# Side-chain swaps in a minibinder against a histone deacetylase domain-containing protein

Target, a histone deacetylase domain-containing protein (possibly one domain of it): MKIIYSERCLEFEAPGHPESPERLGRAYQFLKDEYEWIAPSPAREDDLLKVHTPEHLKRIKNLELHDPDCPKYPDIYEYARLAAGAAILASQMNGFSMMRPPGHHAKRDRVAGFCYLNNIAVAVSASQKKTLIVDIDGHHGDGTQAIFLGDEQVLFISLHSSPNYPGTGMRSERNCYNYPLFFHCGDEQYLNTLDRALREADLTGIAQVAISAGFDTYERDPLASLGLSSGCYRQIGRRIAQLKLPMFAVLEGGYDVEHLGRNIHEFLQGLDQQAGA

Starting minibinder, 93 residues: DDYVEVDFNEDTFADQVKDLLSELKDLKDNGGTPAEKRQVALKIRSLIFAAMGGTPIPVSMDKFEQFLLDNVDDFSTHESQDKFFKKFVDFIQ

Predicted starting complex, target first:
Amino acid sequence: MKIIYSERCLEFEAPGHPESPERLGRAYQFLKDEYEWIAPSPAREDDLLKVHTPEHLKRIKNLELHDPDCPKYPDIYEYARLAAGAAILASQMNGFSMMRPPGHHAKRDRVAGFCYLNNIAVAVSASQKKTLIVDIDGHHGDGTQAIFLGDEQVLFISLHSSPNYPGTGMRSERNCYNYPLFFHCGDEQYLNTLDRALREADLTGIAQVAISAGFDTYERDPLASLGLSSGCYRQIGRRIAQLKLPMFAVLEGGYDVEHLGRNIHEFLQGLDQQAGA
Amino acid sequence: DDYVEVDFNEDTFADQVKDLLSELKDLKDNGGTPAEKRQVALKIRSLIFAAMGGTPIPVSMDKFEQFLLDNVDDFSTHESQDKFFKKFVDFIQ
């Protein structure tokens, strides 16, 4: 699988903020000799506006941001637009977007949880394809759910720690299927839940799979209460690959800077494996 | 039982816990009575109980209240909420 990445995503940081450039810088150093790397272009505003309101884009451009998790970085609109553009390119080439800031907590008109633009939602909307979205981040994909709730072109699945930030995702609603996981959840319980989620999904007419690929489910991650091993991400990738559909993935969380690159590698190896693993 | 009736809503759960922890911190710092502190702690316990799908919290009310008093720090951010629940998980097992 090809990785879409720009070192421009390393250009912004806030002291002590867990969503740091080191996440991506160290992941790149671990992965650099194993993959083909593609540079993204910024998302067109026409594509952003398929998901976000004009007022939302204006507020980000003007740094009119009132969320303690979403710093007023100079030029954050351009960095977020580049991350959304990487997600669009990943959808076009069945690749992996490895960018920051992440996206799955951003709503049509609200920044939240380190997220400014919803990268995966922009990519899915721009593709104009009936899509299964699988969110494997340790936090409920509340932004993505809010954007696509009731949209017949999207089936949304989220597996996440509960109770946890943002406090949503305890039950399913319409086209959004939530699988809350309790503390001490390890590999076996996670994979059994994923197997059930994929089995219960009605894939009629689904043309692609989009993955919100978060790694804050990792047992050593400081921000999540699940306990997955690195090897679990390979098994997650294998399960999703068995759907035998075109697919792309977008990086979300993952705050253990030492192991993020390894966990990404395991996941991508699982996605690239042949049928019958 | 060590629970009270609460208006649980998953969309507002984090804000409810944040506001109650802030209230508990004010009571702790500004001489709140034991009854006032207990009432706030009961509300927090009952919200967490509801968020866990009605799974009983396996520690006494006294120990639970002390856990809250020891951890009434910032609950306003993604990181502080994650850290609170991680400490809570360790506390109950």
């Amino acid at each position: 699988m090809k990785i879409i990445y720009s070192e421009r995503c390393l250009e912004f940081e806030a002291p002590g903020h867990p969503e740091s450039p080191e996440r991506l810088g160290r992941a790149y150093q671990f992965l650099k000799d194993e993959y083909e790397w593609i540079a993204p272009s910024p998302a067109r505003e026409d594509d952003l506006l398929k998901v976000h309101t004009p007022e939302h884009l204006k507020r980000i451009k003007n740094l009119e941001l009132h969320d303690p998790d979403c710093p007023k970085y100079p030029d954050i609109y351009e960095y977020a637009r580049l991350a959304a553009g990487a997600a669009i390119l990943a959808s076009q080439m069945n690749g992996f977007s490895m960018m920051r800031p992440p996206g799955h907590h951003a709503k049509r008109d609200r920044v939240a949880g380190f997220c400014y633009l919803n990268n995966i939602a922009v990519a899915v909307s721009a593709s104009q394809k009936k899509t299964l979205i699988v969110d494997i981040d340790g936090h409920h994909g509340d932004g993505t759910q809010a954007i696509f709730l009731g949209d017949e072109q999207v089936l949304f699945i989220s597996l996440h720690s509960s109770p946890n930030y943002p406090g949503t995702g305890m039950r399913s609603e319409r086209n959004c299927y939530n699988y809350p996981l309790f503390f001490h959840c390890g590999d076996e319980q996670y994979l059994n839940t994923l197997d059930r989620a994929l089995r219960e999904a009605d894939l009629t007419g689904i043309a692609q799979v989009a993955i919100s690929a978060g790694f804050d489910t990792y047992e050593r991650d400081p921000l999540a209460s699940l306990g997955l091993s690195s090897g679990c991400y390979r098994q997650i990738g294998r399960r999703i690959a068995q759907l035998k559909l075109p697919m792309f993935a977008v990086l979300e969380g993952g705050y253990d800077v030492e192991h993020l690159g390894r966990n990404i590698h395991e996941f991508l190896q699982g996605l690239d494996q042949q049928a019958g693993a | 039982d060590d629970y009270v009736e609460v208006d649980f809503n998953e969309d507002t759960f984090a804000d409810q816990v944040k506001d109650l922890l802030s209230e508990l911190k004010d009571l702790k710092d500004n001489g709140g009575t034991p009854a006032e502190k207990r009432q706030v702690a009961l509300k927090i316990r009952s919200l967490i109980f509801a968020a866990m799908g009605g799974t009983p919290i396996p520690v006494s009310m006294d120990k639970f209240e002390q856990f809250l008093l020891d951890n009434v720090d910032d609950f306003s951010t993604h990181e502080s909420q994650d850290k609170f629940f991680k400490k809570f998980v360790d506390f109950i097992q």

The site was made of target loops. One stretch ran from Pro163 through Tyr165 to Met170, and another presented the rings of Phe182, Phe183 and His184. Phe114, His139 and Leu223 formed a further cluster, and Pro18, Pro68 and Asp69 were also within reach. The binder met these loops mainly with helix 4, supported by Glu10 in a loop, Phe13 in helix 1 and Met52 in helix 2.

All structures here were modeled, and every effect on binding was predicted rather than measured. Each variant was made from and compared with the reference, meaning the best design up to that point, initially the starting sequence.

## 1. Serine in place of Lys86

Lys86, in the binder's helix 4, hydrogen-bonded to the backbone of target Asp221. Swapping it for serine was predicted to be deleterious. The variant could not be placed on the target with confidence, so its contacts were unknown. Serine may have been too short to span the gap that lysine crossed.

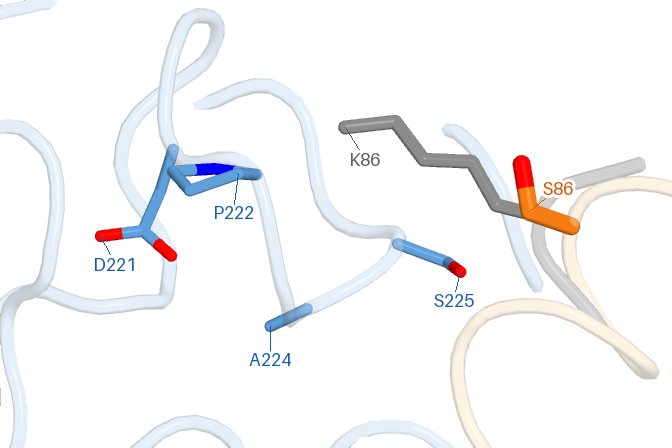
Serine (orange) in place of binder Lys86 (gray), with target Asp221, Pro222, Ala224 and Ser225 in blue. Throughout, dashed lines are the polar contacts of just the one model drawn; the text goes by what most predictions agree on, which may be fewer bonds.

## 2. Serine in place of Asp11

The binder's loop residue Asp11 only grazed target Thr168. Serine here was predicted to be neutral and was not carried forward. It grazed Thr168 in the same way, while binder Glu10 gained packing against target Gly169. The aspartate's charge apparently contributed little.

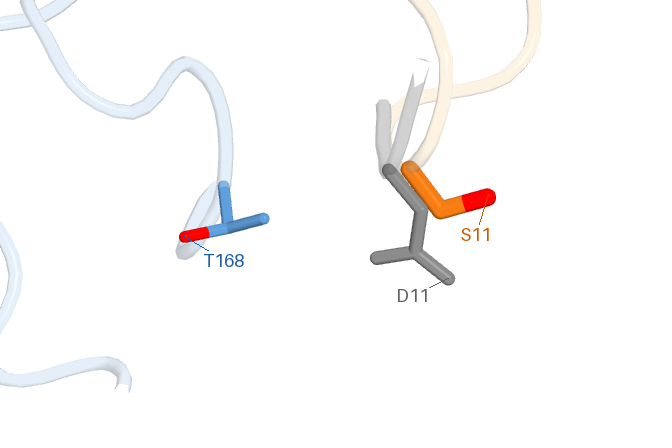
Serine in place of binder Asp11, shown with target Thr168.

## 3. Proline in place of Ser76

Ser76, in the binder loop leading into helix 4, made marginal contact with target Pro68. Predicted affinity decreased with proline, and no reliable pose emerged. Proline restricts the backbone and removes both an amide hydrogen and serine's hydroxyl, so it may have distorted the approach to the helix.

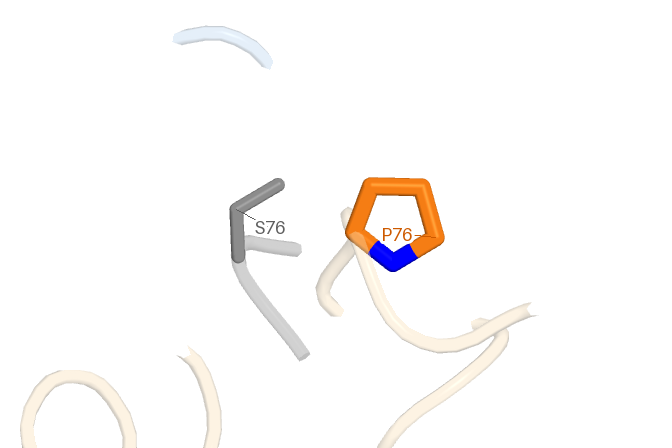
Proline in place of binder Ser76, with no target residue near enough to draw.

## 4. Glutamate in place of Ile92

At the far end of helix 4, binder Ile92 rested against target Phe183. Glutamate was predicted to be damaging and left the binding mode uncertain. A plausible reason was that a carboxylate, which prefers to stay hydrated, made a poor substitute for hydrocarbon beside an aromatic ring.

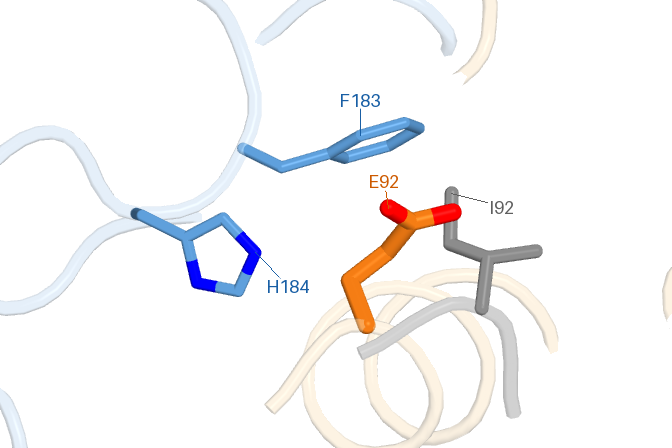
Glutamate in place of binder Ile92, with target Phe183 and His184.

## 5. Aspartate in place of Thr77

Thr77, the binder loop residue just before helix 4, lay against target Pro68. The swap to aspartate lowered predicted affinity, and the modeled complex was too uncertain to interpret. Trading threonine's methyl group for a negative charge may have suited neither the nonpolar Pro68 nor its acidic neighbor, Asp69.

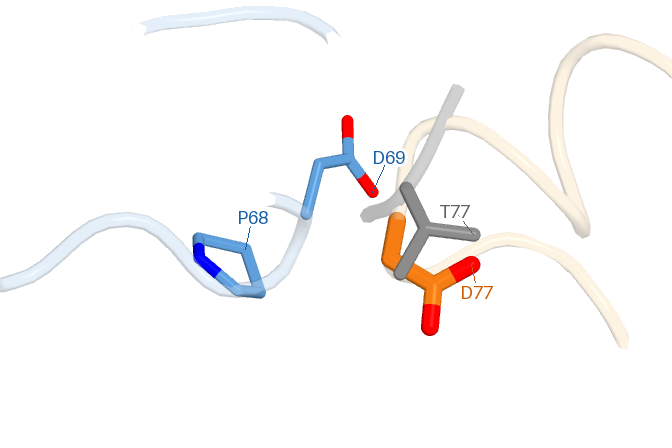
Aspartate in place of binder Thr77, with target Pro68 and Asp69.

## 6. Tyrosine in place of Asp11

This variant put an aromatic ring where binder Asp11 had brushed target Thr168. It was predicted to be deleterious, with no trustworthy placement on the target. Since serine had been tolerated here, tyrosine's bulk was a likelier cause than the loss of charge.

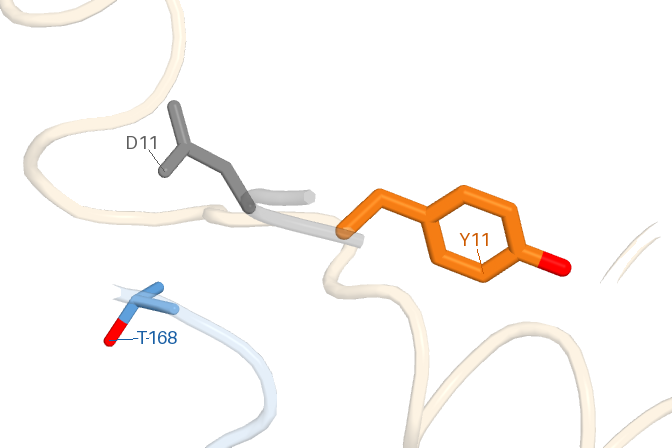
Tyrosine in place of binder Asp11, overlaid on the reference pose, with target Thr168.

## 7. Aspartate in place of Gln81

Gln81, in the binder's helix 4, packed against target Tyr165. Predicted affinity fell with aspartate, so the starting design remained the reference. No dependable contacts could be read from the model. Aspartate is shorter, charged and less favorable within helices, and any of these traits could have disturbed packing on the ring.

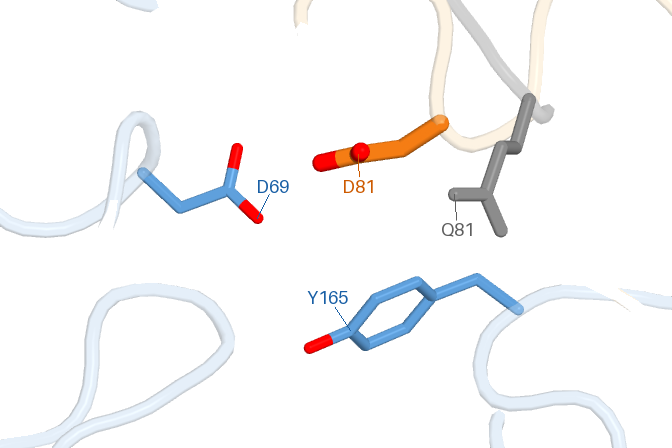
Aspartate in place of binder Gln81, overlaid on the reference pose, with target Asp69 and Tyr165.

## 8. Tyrosine in place of Val89

Val89, in the binder's helix 4, sat against target Phe183. Tyrosine was predicted to be strongly beneficial, and this variant became the reference.

Tyr89 kept the same partner. Elsewhere, binder Phe13 gained contact with target Met170, and binder Ala51 with target Pro163. A ring probably offered Phe183 a broader surface than valine had, and the added contacts suggested that the binder had also settled more closely against the neighboring loop.

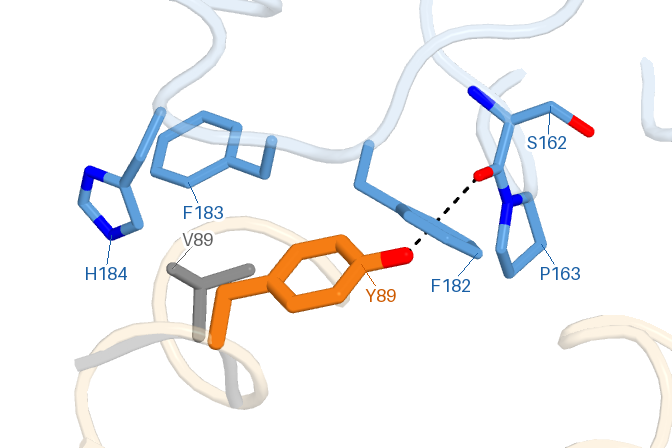
Tyrosine in place of binder Val89, with target Ser162, Pro163, Phe182, Phe183 and His184.

## 9. Tyrosine in place of His78

At the start of helix 4, binder His78 nestled among target Phe114, His139 and Tyr165. It hydrogen-bonded to His139 and, through its backbone, to target Asp69. Tyrosine was predicted to be severely damaging and was not kept.

Tyr78 retained all those interactions and also touched target Gly113 and Leu223, so the contacts did not explain the result. The larger ring may have fitted this space only with strain.

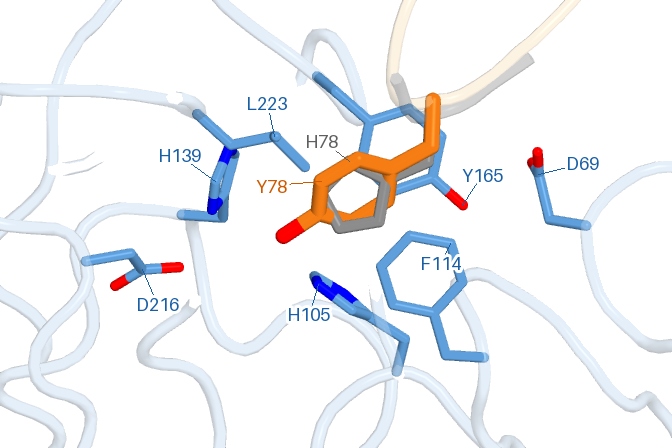
Tyrosine in place of binder His78, with target Asp69, His105, Phe114, His139, Tyr165, Asp216 and Leu223.

## 10. Leucine in place of Ala51

In the reference, Ala51 of the binder's helix 2 touched target Pro163 and Met170. Predicted affinity decreased sharply with leucine.

Leu51 kept both partners, and binder Tyr89 now reached Pro163. However, binder Phe8 lost Met170, and binder Phe13 lost both Pro163 and Met170. The larger side chain seemed to act as a wedge, keeping these rings from a surface that alanine had let them share.

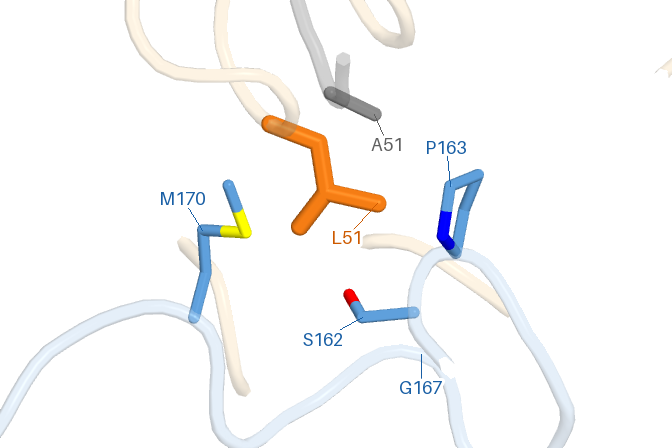
Leucine in place of binder Ala51, with target Ser162, Pro163, Gly167 and Met170.

## 11. Threonine in place of Asp82

Asp82, in the binder's helix 4, hydrogen-bonded to target His139 and packed against it and Leu223. Threonine was predicted to be advantageous and joined Tyr89 in the new reference.

Thr82 hydrogen-bonded to both target His139 and Asn164, and packed against Asn164 and Leu223. Binder His78 gained contact with target Gly113, and binder Tyr89 with target Phe182. In exchange, His78 lost its hydrogen bond to His139, and binder Glu79 left target Pro18. Threonine probably suited this mixed surface because its hydroxyl can both donate and accept hydrogen bonds while its methyl group can lie against leucine.

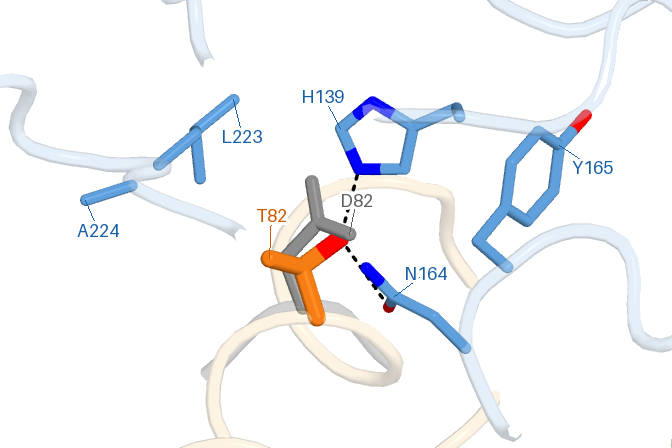
Threonine in place of binder Asp82, with target His139, Asn164, Tyr165, Leu223 and Ala224.

## 12. Phenylalanine in place of Ser76

The binder's loop residue Ser76 still only skimmed target Pro68. Phenylalanine was predicted to be highly deleterious. Its ring made no more than glancing contact with Pro68, and farther away binder Asp90 lost a hydrogen bond to target His184. The local contacts did not account for so large an effect. Together with the proline variant, it suggested that the loop's shape depended on a small, polar residue.

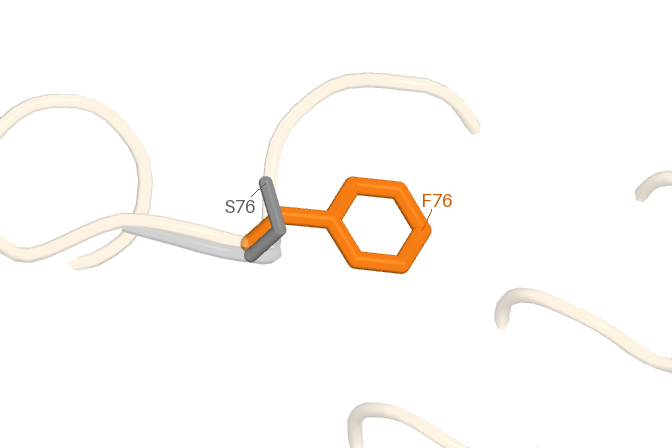
Phenylalanine in place of binder Ser76, with no target residue close enough to show.

## 13. Leucine in place of Glu10

From its loop, binder Glu10 packed against target Thr168 and Met170 and hydrogen-bonded to the backbone of Gly169, Met170 and Arg171. Leucine brought a large decrease in predicted affinity, and the model gave no convincing arrangement of the two proteins. The carboxylate had probably anchored the binder by accepting hydrogen bonds from this run of backbone amides, which a leucine side chain cannot do.

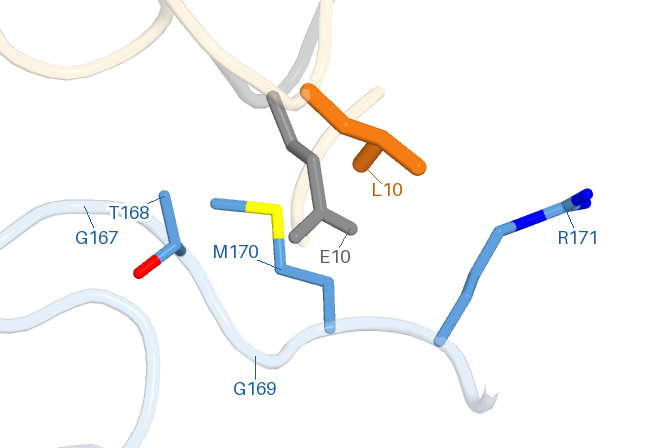
Leucine in place of binder Glu10, overlaid on the reference pose, with target Gly167 through Arg171.

## 14. Lysine in place of His78

In the reference carrying Thr82 and Tyr89, binder His78 contacted target Gly113, Phe114, His139 and Tyr165, with its backbone bonded to Asp69. Predicted affinity increased with lysine, and the variant became the reference.

Lys78 preserved these contacts, packed against target His105, and formed hydrogen bonds to His105 and Tyr255. Binder Thr77 lost contact with target Pro68. A slender, flexible chain could probably thread between the target's rings and bring its amine to polar partners that neither histidine nor the bulkier tyrosine had engaged.

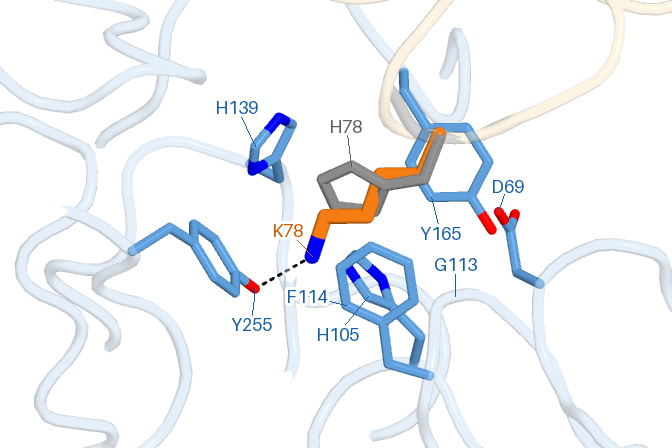
Lysine in place of binder His78, with target Asp69, His105, Gly113, Phe114, His139, Tyr165 and Tyr255.

## 15. Leucine in place of Glu79

Glu79, in the binder's helix 4, now lay against target Leu223. Leucine was predicted to be very damaging, and the reference stood.

Leu79 instead touched target Pro18 and made a backbone hydrogen bond to target Asp69. Binder Met52 and Pro58 gained target Phe183, and binder Thr77 regained target Pro68. Meanwhile binder Thr82 lost its hydrogen bond to target Asn164, and binder Phe13 and Phe85 lost target Gly167 and Phe183, respectively. Such scattered changes suggested that the whole binder had shifted into a less favorable position.

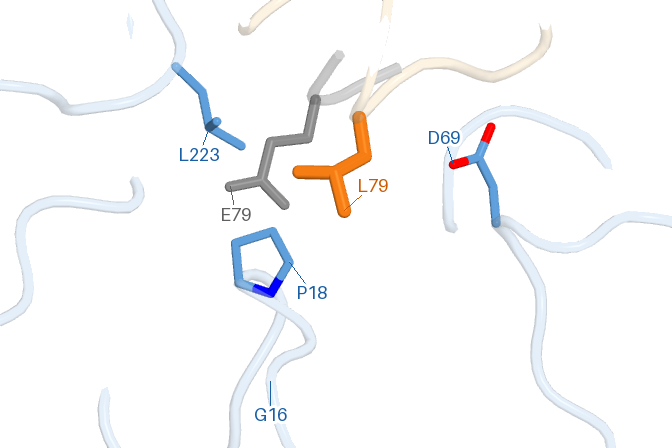
Leucine in place of binder Glu79, with target Gly16, Pro18, Asp69 and Leu223.

## The resulting design and the target's preferences

The best design overall was variant 14: DDYVEVDFNEDTFADQVKDLLSELKDLKDNGGTPAEKRQVALKIRSLIFAAMGGTPIPVSMDKFEQFLLDNVDDFSTKESQTKFFKKFYDFIQ

It carried lysine in place of His78, threonine in place of Asp82 and tyrosine in place of Val89, all along helix 4. Its predicted binding was far better than that of the starting design, and its interface was modeled with confidence.

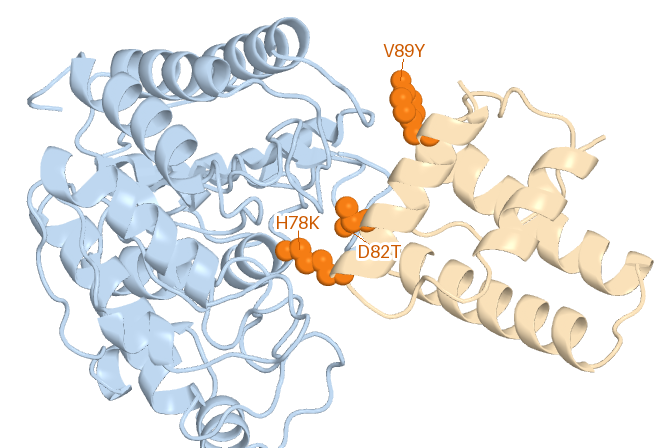
The whole final complex, with the target pale blue, the binder pale orange and the swapped side chains Lys78, Thr82 and Tyr89 as orange spheres.

The predictions favored a binder helix whose chemistry changed along its length. Position 78 did best with a long, slim side chain ending in an amine, which reached target His105 and Tyr255. Position 82 suited a small hydroxyl-bearing residue beside target His139, Asn164 and Leu223. An aromatic ring at 89 gave the largest predicted gain and ended up against target Phe182, Phe183 and His184. Between these positions, binder Gln81 covered target Tyr165, while binder Phe85 and Lys86 met target Phe183.

Away from that helix, the models favored a carboxylate at binder position 10 facing the target backbone from Gly169 to Arg171. They also favored a small residue at 51, which appeared to leave room for binder Phe8 and Phe13 around target Met170.

The swaps to avoid, by these predictions, were bulky residues at binder positions 11, 51 and 76, proline at 76, tyrosine at 78, serine at 86, acidic residues at 77, 81 and 92, and leucine in place of Glu10 or Glu79.